The target is a putative quinol monooxygenase from Planomonospora, possibly a single domain of it.

Target sequence: MTDDTLLLRATFQIREEALEAFTDHARALVDAARSEKGVLSYEVLQDPDRPGRYVFLEEYADDDAMRTHMASELVQSYLRRLPRWLAAPATARVGGVRPLDRFSIDPA

Starting nanobody, numbered sequentially along the chain: QVQLVESGGGLVQAGGSLRLSCAASRSDIIIDIMGWYRQAPGKQRELVADILRNGSTEYADSVKGRFTIARDNAKNTAYLQMNSLKPEDTAVYYCNAISVWGYLSSLWGQGTQVTVSS

Backbone model:
Amino acid sequence: MTDDTLLLRATFQIREEALEAFTDHARALVDAARSEKGVLSYEVLQDPDRPGRYVFLEEYADDDAMRTHMASELVQSYLRRLPRWLAAPATARVGGVRPLDRFSIDPA
Amino acid sequence: QVQLVESGGGLVQAGGSLRLSCAASRSDIIIDIMGWYRQAPGKQRELVADILRNGSTEYADSVKGRFTIARDNAKNTAYLQMNSLKPEDTAVYYCNAISVWGYLSSLWGQGTQVTVSS
Repeated sequence: MTDDTLLLRATFQIREEALEAFTDHARALVDAARSEKGVLSYEVLQDPDRPGRYVFLEEYADDDAMRTHMASELVQSYLRRLPRWLAAPATARVGGVRPLDRFSIDPA
Repeated sequence: QVQLVESGGGLVQAGGSLRLSCAASRSDIIIDIMGWYRQAPGKQRELVADILRNGSTEYADSVKGRFTIARDNAKNTAYLQMNSLKPEDTAVYYCNAISVWGYLSSLWGQGTQVTVSS
């Protein structure tokens, strides 16, 4: 049994008319997640070549941290709104991440 | 592998009542949100009502006071009681379930016709 961290990647295609509401909610999610115990990283990224496509990249220390976040009011509110915001089906993958070699380049 | 089994619906006179049911084919998974949307010919699908596991509900303004949503978490089943039905409630009603755990993010039922005659 290993103490793997969990990586979650979720992808959303958002209707143009829902973009403002979606990004406002996404900012609230990121802000709240930064203060949650066991949330190691939480980012929302936009694909520069695909307008309206957003990716959530989330890292959790363990299953309990992820379950606590998913049960939070902000996530539940997001899920409640999502069918009306989506232009295409949302997808997500989650899995354990084993430590691997890390690479970095320092800024000048 | 998870399906939504819908029942209820049909033809009813204005002022009448109908009760829709929606059961997930598995009771051993957590479903965060269950609810109904409806779509009338030529219109976009609109929220009717939804309910969280903790019992929190939301309703479209057009159905408040007339429709009640409830769920049985042990059976992963939701119920929509529709009272004081109006011809404007005529639509196909689609059950929706959202789960972030286990197998899926979203499921839709095949839809149930509700027709309210004047």

All structures and effects described here are computed predictions, and none has been measured experimentally.

When threonine in place of Ile33, tyrosine in place of Asp50 and proline in place of Val100 are introduced into the starting nanobody, predicted binding is greatly weakened. No reliable complex emerges. Originally, Ile33 (CDR1) touches target Leu79 and Arg80, Asp50 (CDR2) forms a salt bridge with that arginine, and Val100 (CDR3) rests against target Met70 and Leu79. The three effects cannot be separated, and the starting nanobody remains the parent, meaning the best design so far.

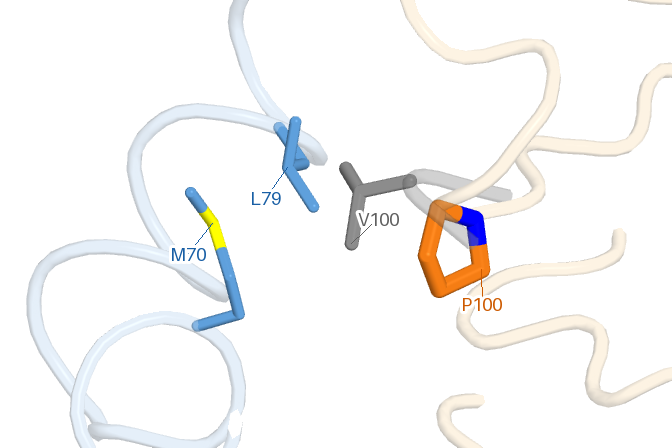
Proline in place of Val100, overlaid on the parent's pose near target Met70 and Leu79, with the old side chain gray, the new one orange and target residues blue. Throughout, dashed lines are the polar contacts of just the one model drawn; the text goes by what most predictions agree on, which may be fewer bonds.

With glycine in place of Ser105 in CDR3, the design is predicted to bind more tightly and becomes the parent. Neither residue contacts the target consistently, but nanobody Tyr103 gains contacts with target Met66 and Val94, while nanobody Ile98 slips from target Leu79. Glycine's flexibility may let the loop settle differently.

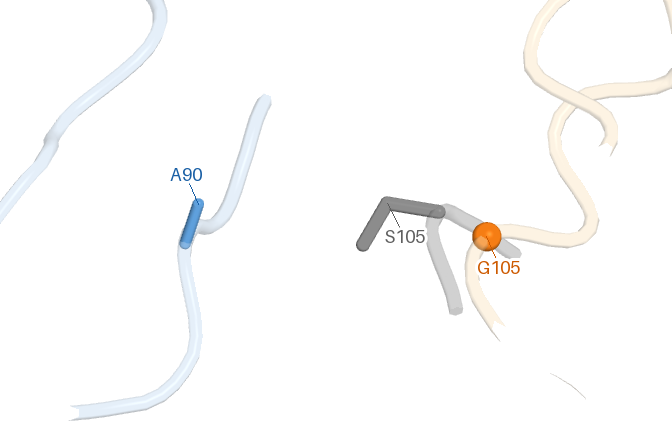
Glycine in place of Ser105, near target Ala90.

With tyrosine in place of Trp101 in CDR3, modelled binding is essentially unaffected, and the parent is kept. Both aromatic residues lie against target Arg67 and hydrogen-bond to it through the backbone, so either ring appears adequate here.

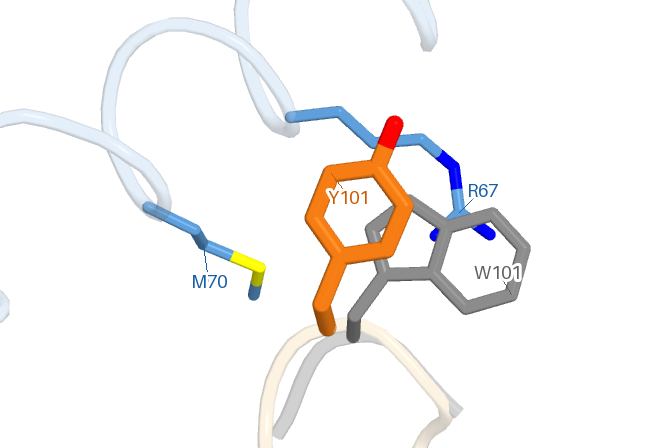
Tyrosine in place of Trp101, with target Arg67 and Met70.

The expectation is that arginine in place of Glu58 in CDR2 weakens binding severely. The glutamate forms salt bridges with target Arg80 and Arg81, whereas the variant has no dependable docking position. Reversing the charge probably turns attraction to this basic patch into repulsion.

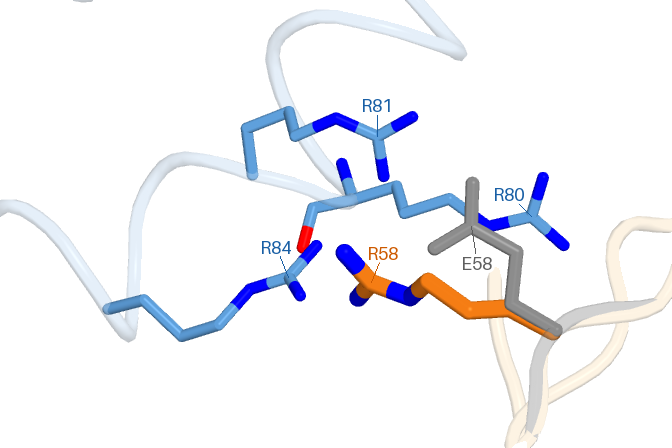
Arginine in place of Glu58, overlaid on the parent's pose near target Arg80, Arg81 and Arg84.

The computed outcome of glycine in place of Asp50 is a large loss of binding. Glycine cannot supply the salt bridge to target Arg80, and the model no longer places the nanobody with confidence. This single substitution suggests that the aspartate anchors the interface.

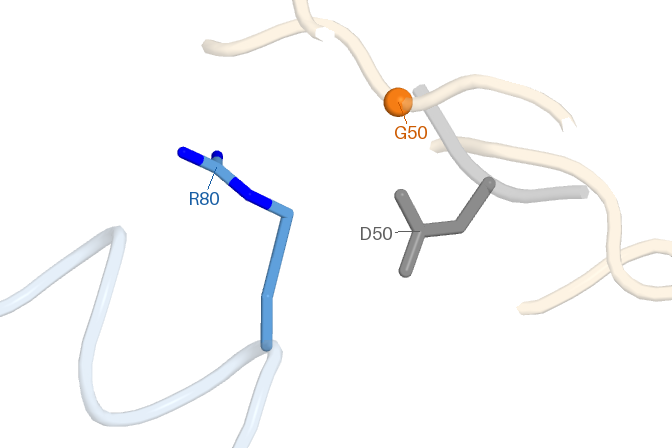
Glycine in place of Asp50, with target Arg80.

With valine in place of both Asp50 and Ile98, interaction with the target is predicted to be strongly disfavoured. No convincing complex forms. Ile98, in CDR3, only grazes target Leu79 and Pro83 in the parent, so losing the acid that pairs with target Arg80 is the likelier cause, although it is not isolated here.

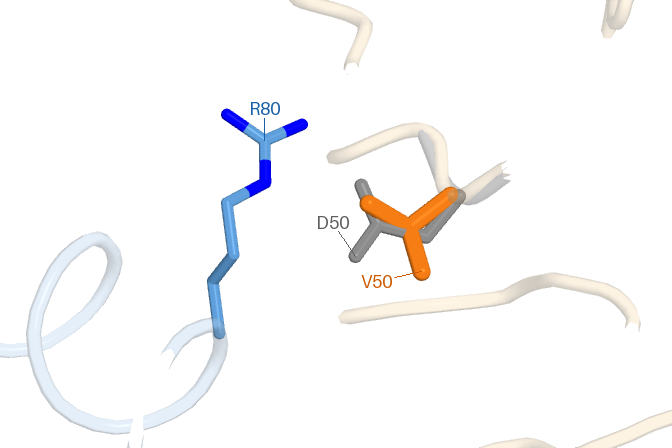
Valine in place of Asp50, overlaid on the parent's pose beside target Arg80.

When aspartate in place of Ser56 is introduced into CDR2, predicted binding is left essentially unchanged, and the parent stays. The backbone hydrogen bond to target Arg80 persists, while the side-chain hydrogen bond becomes a salt bridge. With nanobody Asp50 and Glu58 already engaging that arginine, another acid may add little.

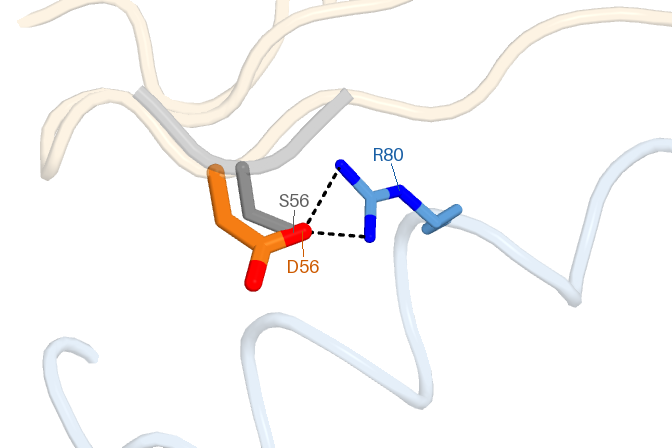
Aspartate in place of Ser56, with target Arg80.

With glycine in place of Ser56, the design is expected to bind more loosely than the parent. Only the backbone hydrogen bond to target Arg80 survives. A short polar side chain that reaches the arginine, as serine and aspartate both do, therefore seems useful.

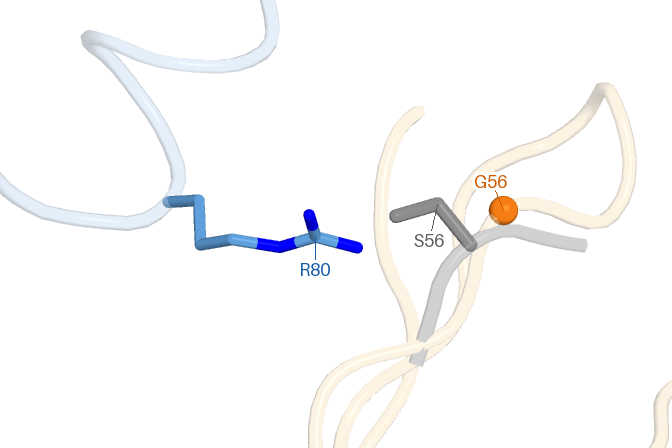
Glycine in place of Ser56, with target Arg80.

With asparagine in place of Asp32 in CDR1, modelled binding is worse. The amide still touches target Gln76 and Leu79 but loses the hydrogen bond to the glutamine, and a new contact between nanobody Leu52 and that glutamine does not compensate. A carboxylate, the stronger hydrogen-bond acceptor, may suit this site better.

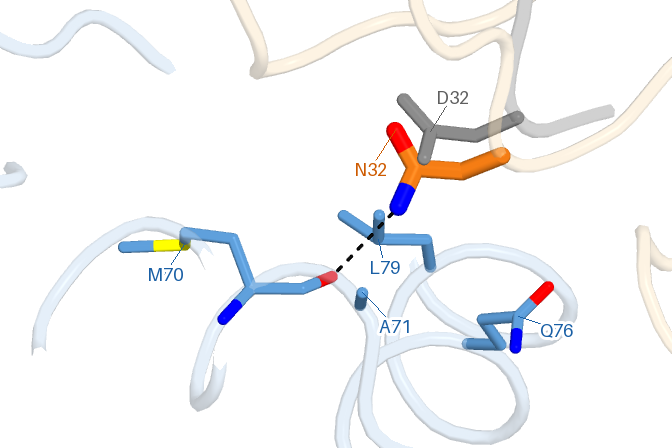
Asparagine in place of Asp32, with target Met70, Ala71, Gln76 and Leu79.

The prediction is that valine in place of Ile33 strengthens binding, and this design becomes the parent. Valine keeps the contacts with target Leu79 and Arg80, while nanobody framework residues Tyr37 and Leu47 come into contact with target Arg84. The smaller side chain may allow closer seating against this helical surface.

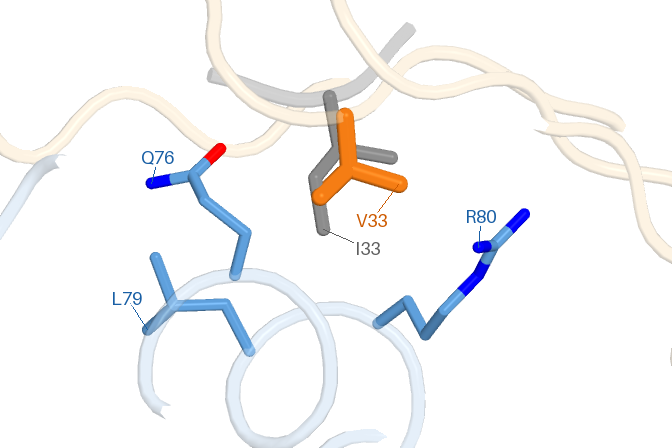
Valine in place of Ile33, with target Gln76, Leu79 and Arg80.

The computed outcome of glutamate in place of Asp32 is no appreciable change in binding, so the parent is retained. Glutamate still touches target Gln76 and Leu79, but the hydrogen bond is lost, as are the framework contacts with target Arg84. Possibly offsetting this, nanobody Arg53 gains a backbone hydrogen bond to target Gln76, and nanobody Trp101 reaches target Met70. The aspartate's own hydrogen bond thus appears replaceable.

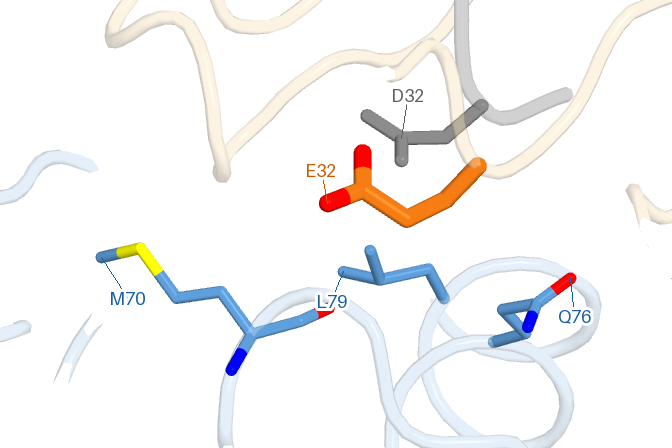
Glutamate in place of Asp32, with target Met70, Gln76 and Leu79.

With tryptophan in place of Asp32, glutamine in place of Ser56 and valine in place of Ile98, the modelled interaction is heavily disfavoured. The nanobody shifts on the target. Tryptophan spreads onto target Met70 and Ala71 but lacks the hydrogen bond to Gln76, and glutamine bonds to target Glu73 instead of Arg80. Valine retains the isoleucine's contacts. In CDR3, Leu104 meets target Ala92, while Tyr103 leaves target Met66 and Val94. The lost hydrogen bonds may outweigh the added nonpolar contact, though no single substitution can be blamed.

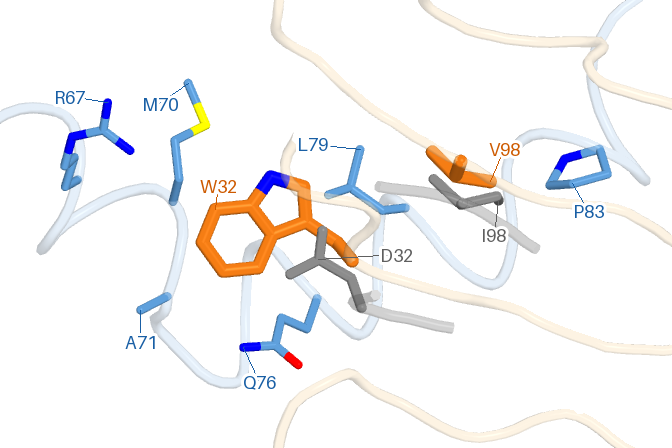
Tryptophan in place of Asp32 and valine in place of Ile98, with target Arg67, Met70, Ala71, Gln76, Leu79 and Pro83.

When tyrosine in place of Asp50 is introduced alone, predicted binding is sharply weakened. The salt bridge to target Arg80 is forfeited, and the nanobody finds no well-defined position. Aromatic rings can stack with arginine, but here that seems no replacement for a negative charge.

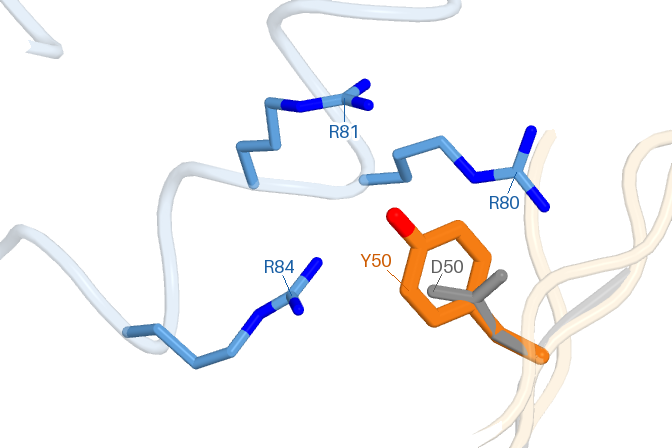
Tyrosine in place of Asp50, overlaid on the parent's pose near target Arg80, Arg81 and Arg84.

With serine in place of Asp50, proline in place of Ile51 and tryptophan in place of Tyr103, the design is expected to bind far more loosely. Its placement is uncertain. In the parent, Ile51 only brushes target Arg80, and Tyr103 touches target Met66 and Val94. Removing the acid could suffice to explain the result, although proline may also distort CDR2.

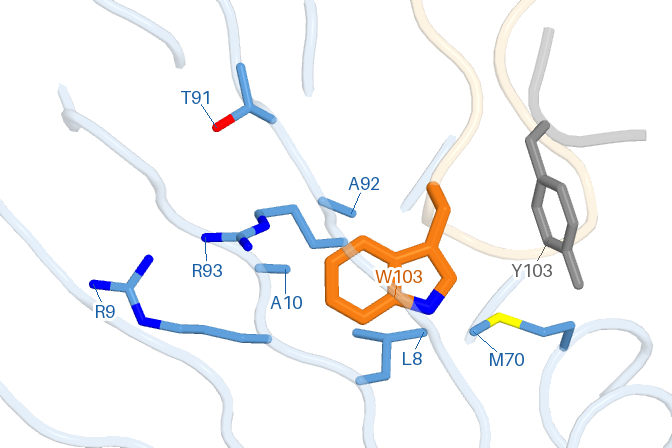
Tryptophan in place of Tyr103, overlaid on the parent's pose near target residues including Leu8, Met70 and Ala92.

With histidine in place of Leu52 in CDR2, modelled binding is much worse. Leucine lies against target Gln76 and Arg80. Histidine gains a hydrogen bond to the glutamine but leaves the arginine, and nanobody Val33 loses contact with target Leu79. Nonpolar packing appears to matter more here than an extra polar bond.

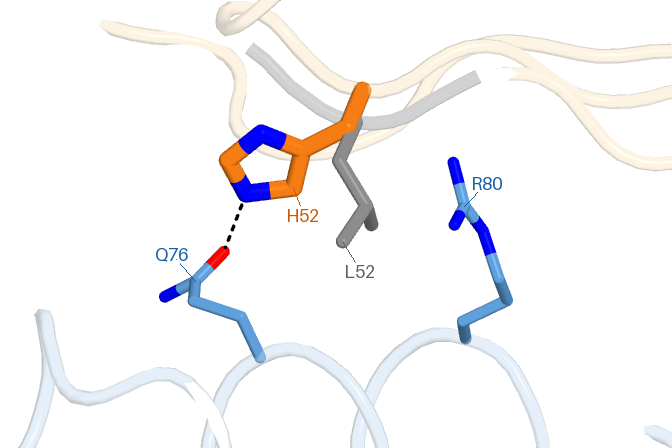
Histidine in place of Leu52, with target Gln76 and Arg80.

The expectation is that serine in place of Asn54 (CDR2), together with phenylalanine in place of Leu104 (CDR3), strengthens binding, and both are carried forward. Neither position has a persistent target contact before or after. Nanobody Trp101 gains contact with target Met70, but Tyr103 loses target Met66 and Val94, and Glu58 loses a salt bridge to target Arg84. These contacts do not explain the improvement.

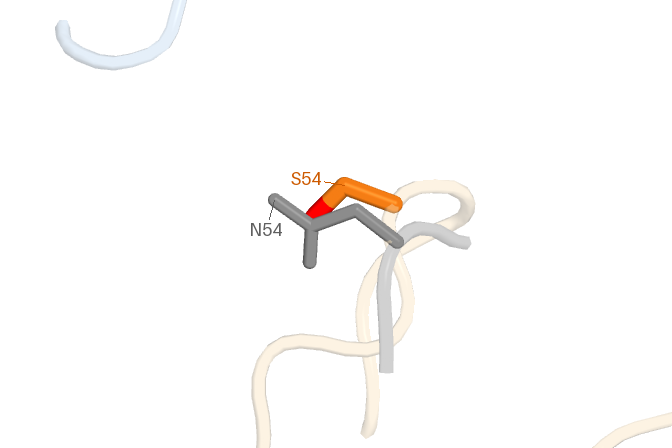
Serine in place of Asn54, with no target residue close enough to be drawn.

The computed outcome of glycine in place of Asp50 in this new parent is a large loss of binding. The salt bridge and backbone hydrogen bond to target Arg80 give way to a marginal contact. Nanobody Glu58 regains its salt bridge to target Arg84, which apparently cannot make up for them.

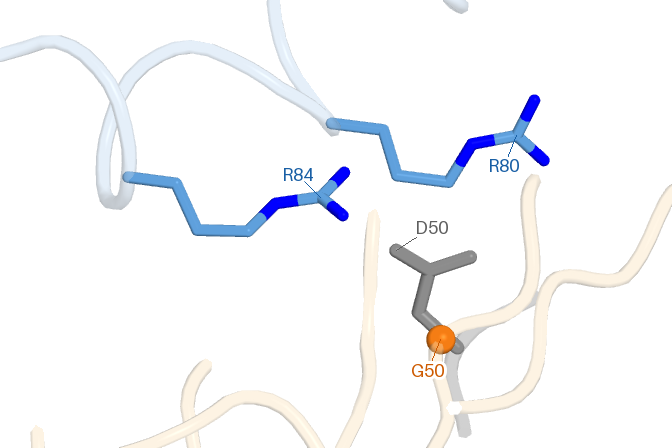
Glycine in place of Asp50, with target Arg80 and Arg84.

With tryptophan in place of Ile98 and isoleucine in place of Val100, interaction with the target is predicted to be strongly disfavoured. Tryptophan keeps target Leu79 but trades Pro83 for Leu82, while isoleucine preserves the contacts with target Met70 and Leu79. Nanobody Asp32 loses its hold on target Gln76, suggesting that the combined bulk pushes CDR1 away.

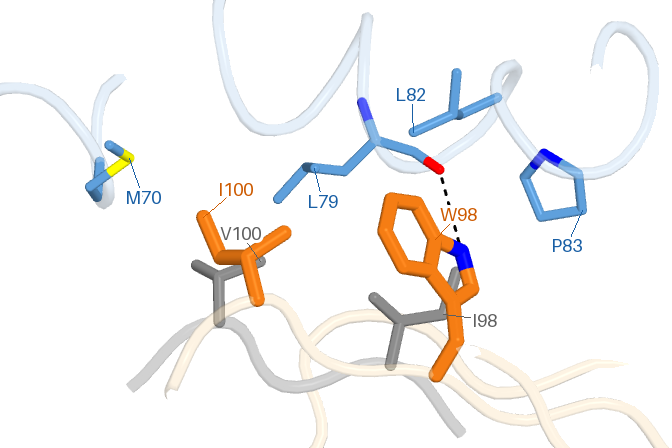
Tryptophan in place of Ile98 and isoleucine in place of Val100, with target Met70, Leu79, Leu82 and Pro83.

When tyrosine in place of Trp101, arginine in place of Gly102 and glycine in place of Tyr103 are introduced into CDR3, predicted binding is improved, and all three are kept. Tyrosine retains the contacts with target Arg67 and Met70, adds Met66, and hydrogen-bonds to target Asp63. Arginine forms a salt bridge with that aspartate, where glycine had no stable contact. Position 103 has no lasting target contact either way. The tyrosine alone made little difference in an earlier parent, so the gain plausibly reflects the substitutions acting together.

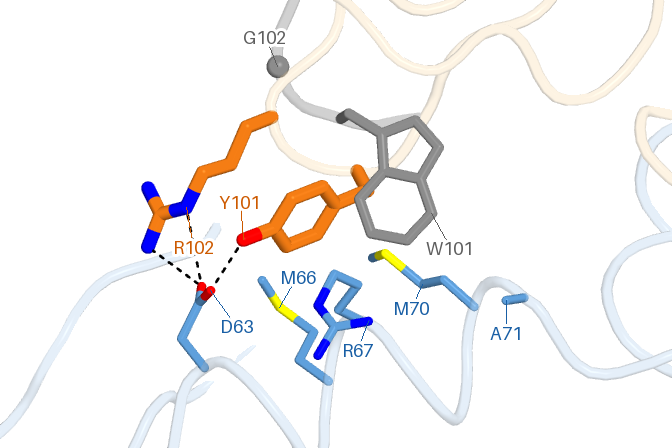
Tyrosine in place of Trp101 and arginine in place of Gly102, with target Asp63, Met66, Arg67, Met70 and Ala71.

This design is the best overall, with a confidently modelled interface and far better predicted binding than the starting nanobody. It carries Val33, Ser54, Tyr101, Arg102, Gly103, Phe104 and Gly105.

Final sequence: QVQLVESGGGLVQAGGSLRLSCAASRSDIIIDVMGWYRQAPGKQRELVADILRSGSTEYADSVKGRFTIARDNAKNTAYLQMNSLKPEDTAVYYCNAISVYRGFGSLWGQGTQVTVSS

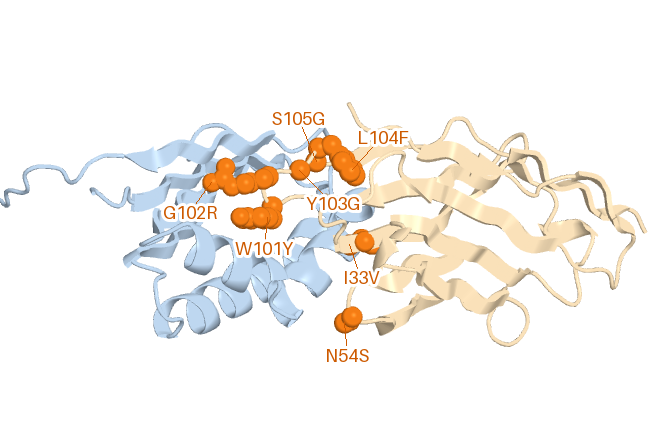
The final complex, with the target pale blue, the nanobody pale orange and side chains that differ from the start as orange spheres.

The predictions favour a binder organized around target Arg80 and Arg81, with acids at nanobody positions 50 and 58, a short polar side chain at 56 and leucine at 52. Modest aliphatic residues at nanobody positions 33, 98 and 100 suit the surface around target Met70, Leu79 and Pro83, while framework Tyr37 and Leu47 meet target Arg84. An acid is preferred at nanobody position 32, beside target Gln76. An aromatic residue at 101 covers target Arg67 and Met70, and tyrosine there with arginine at 102 also engages target Asp63. In the nanobody, the predictions argue against removing Asp50, reversing the charge at 58, placing histidine at 52, asparagine at 32 or glycine at 56, and enlarging 98 and 100 together.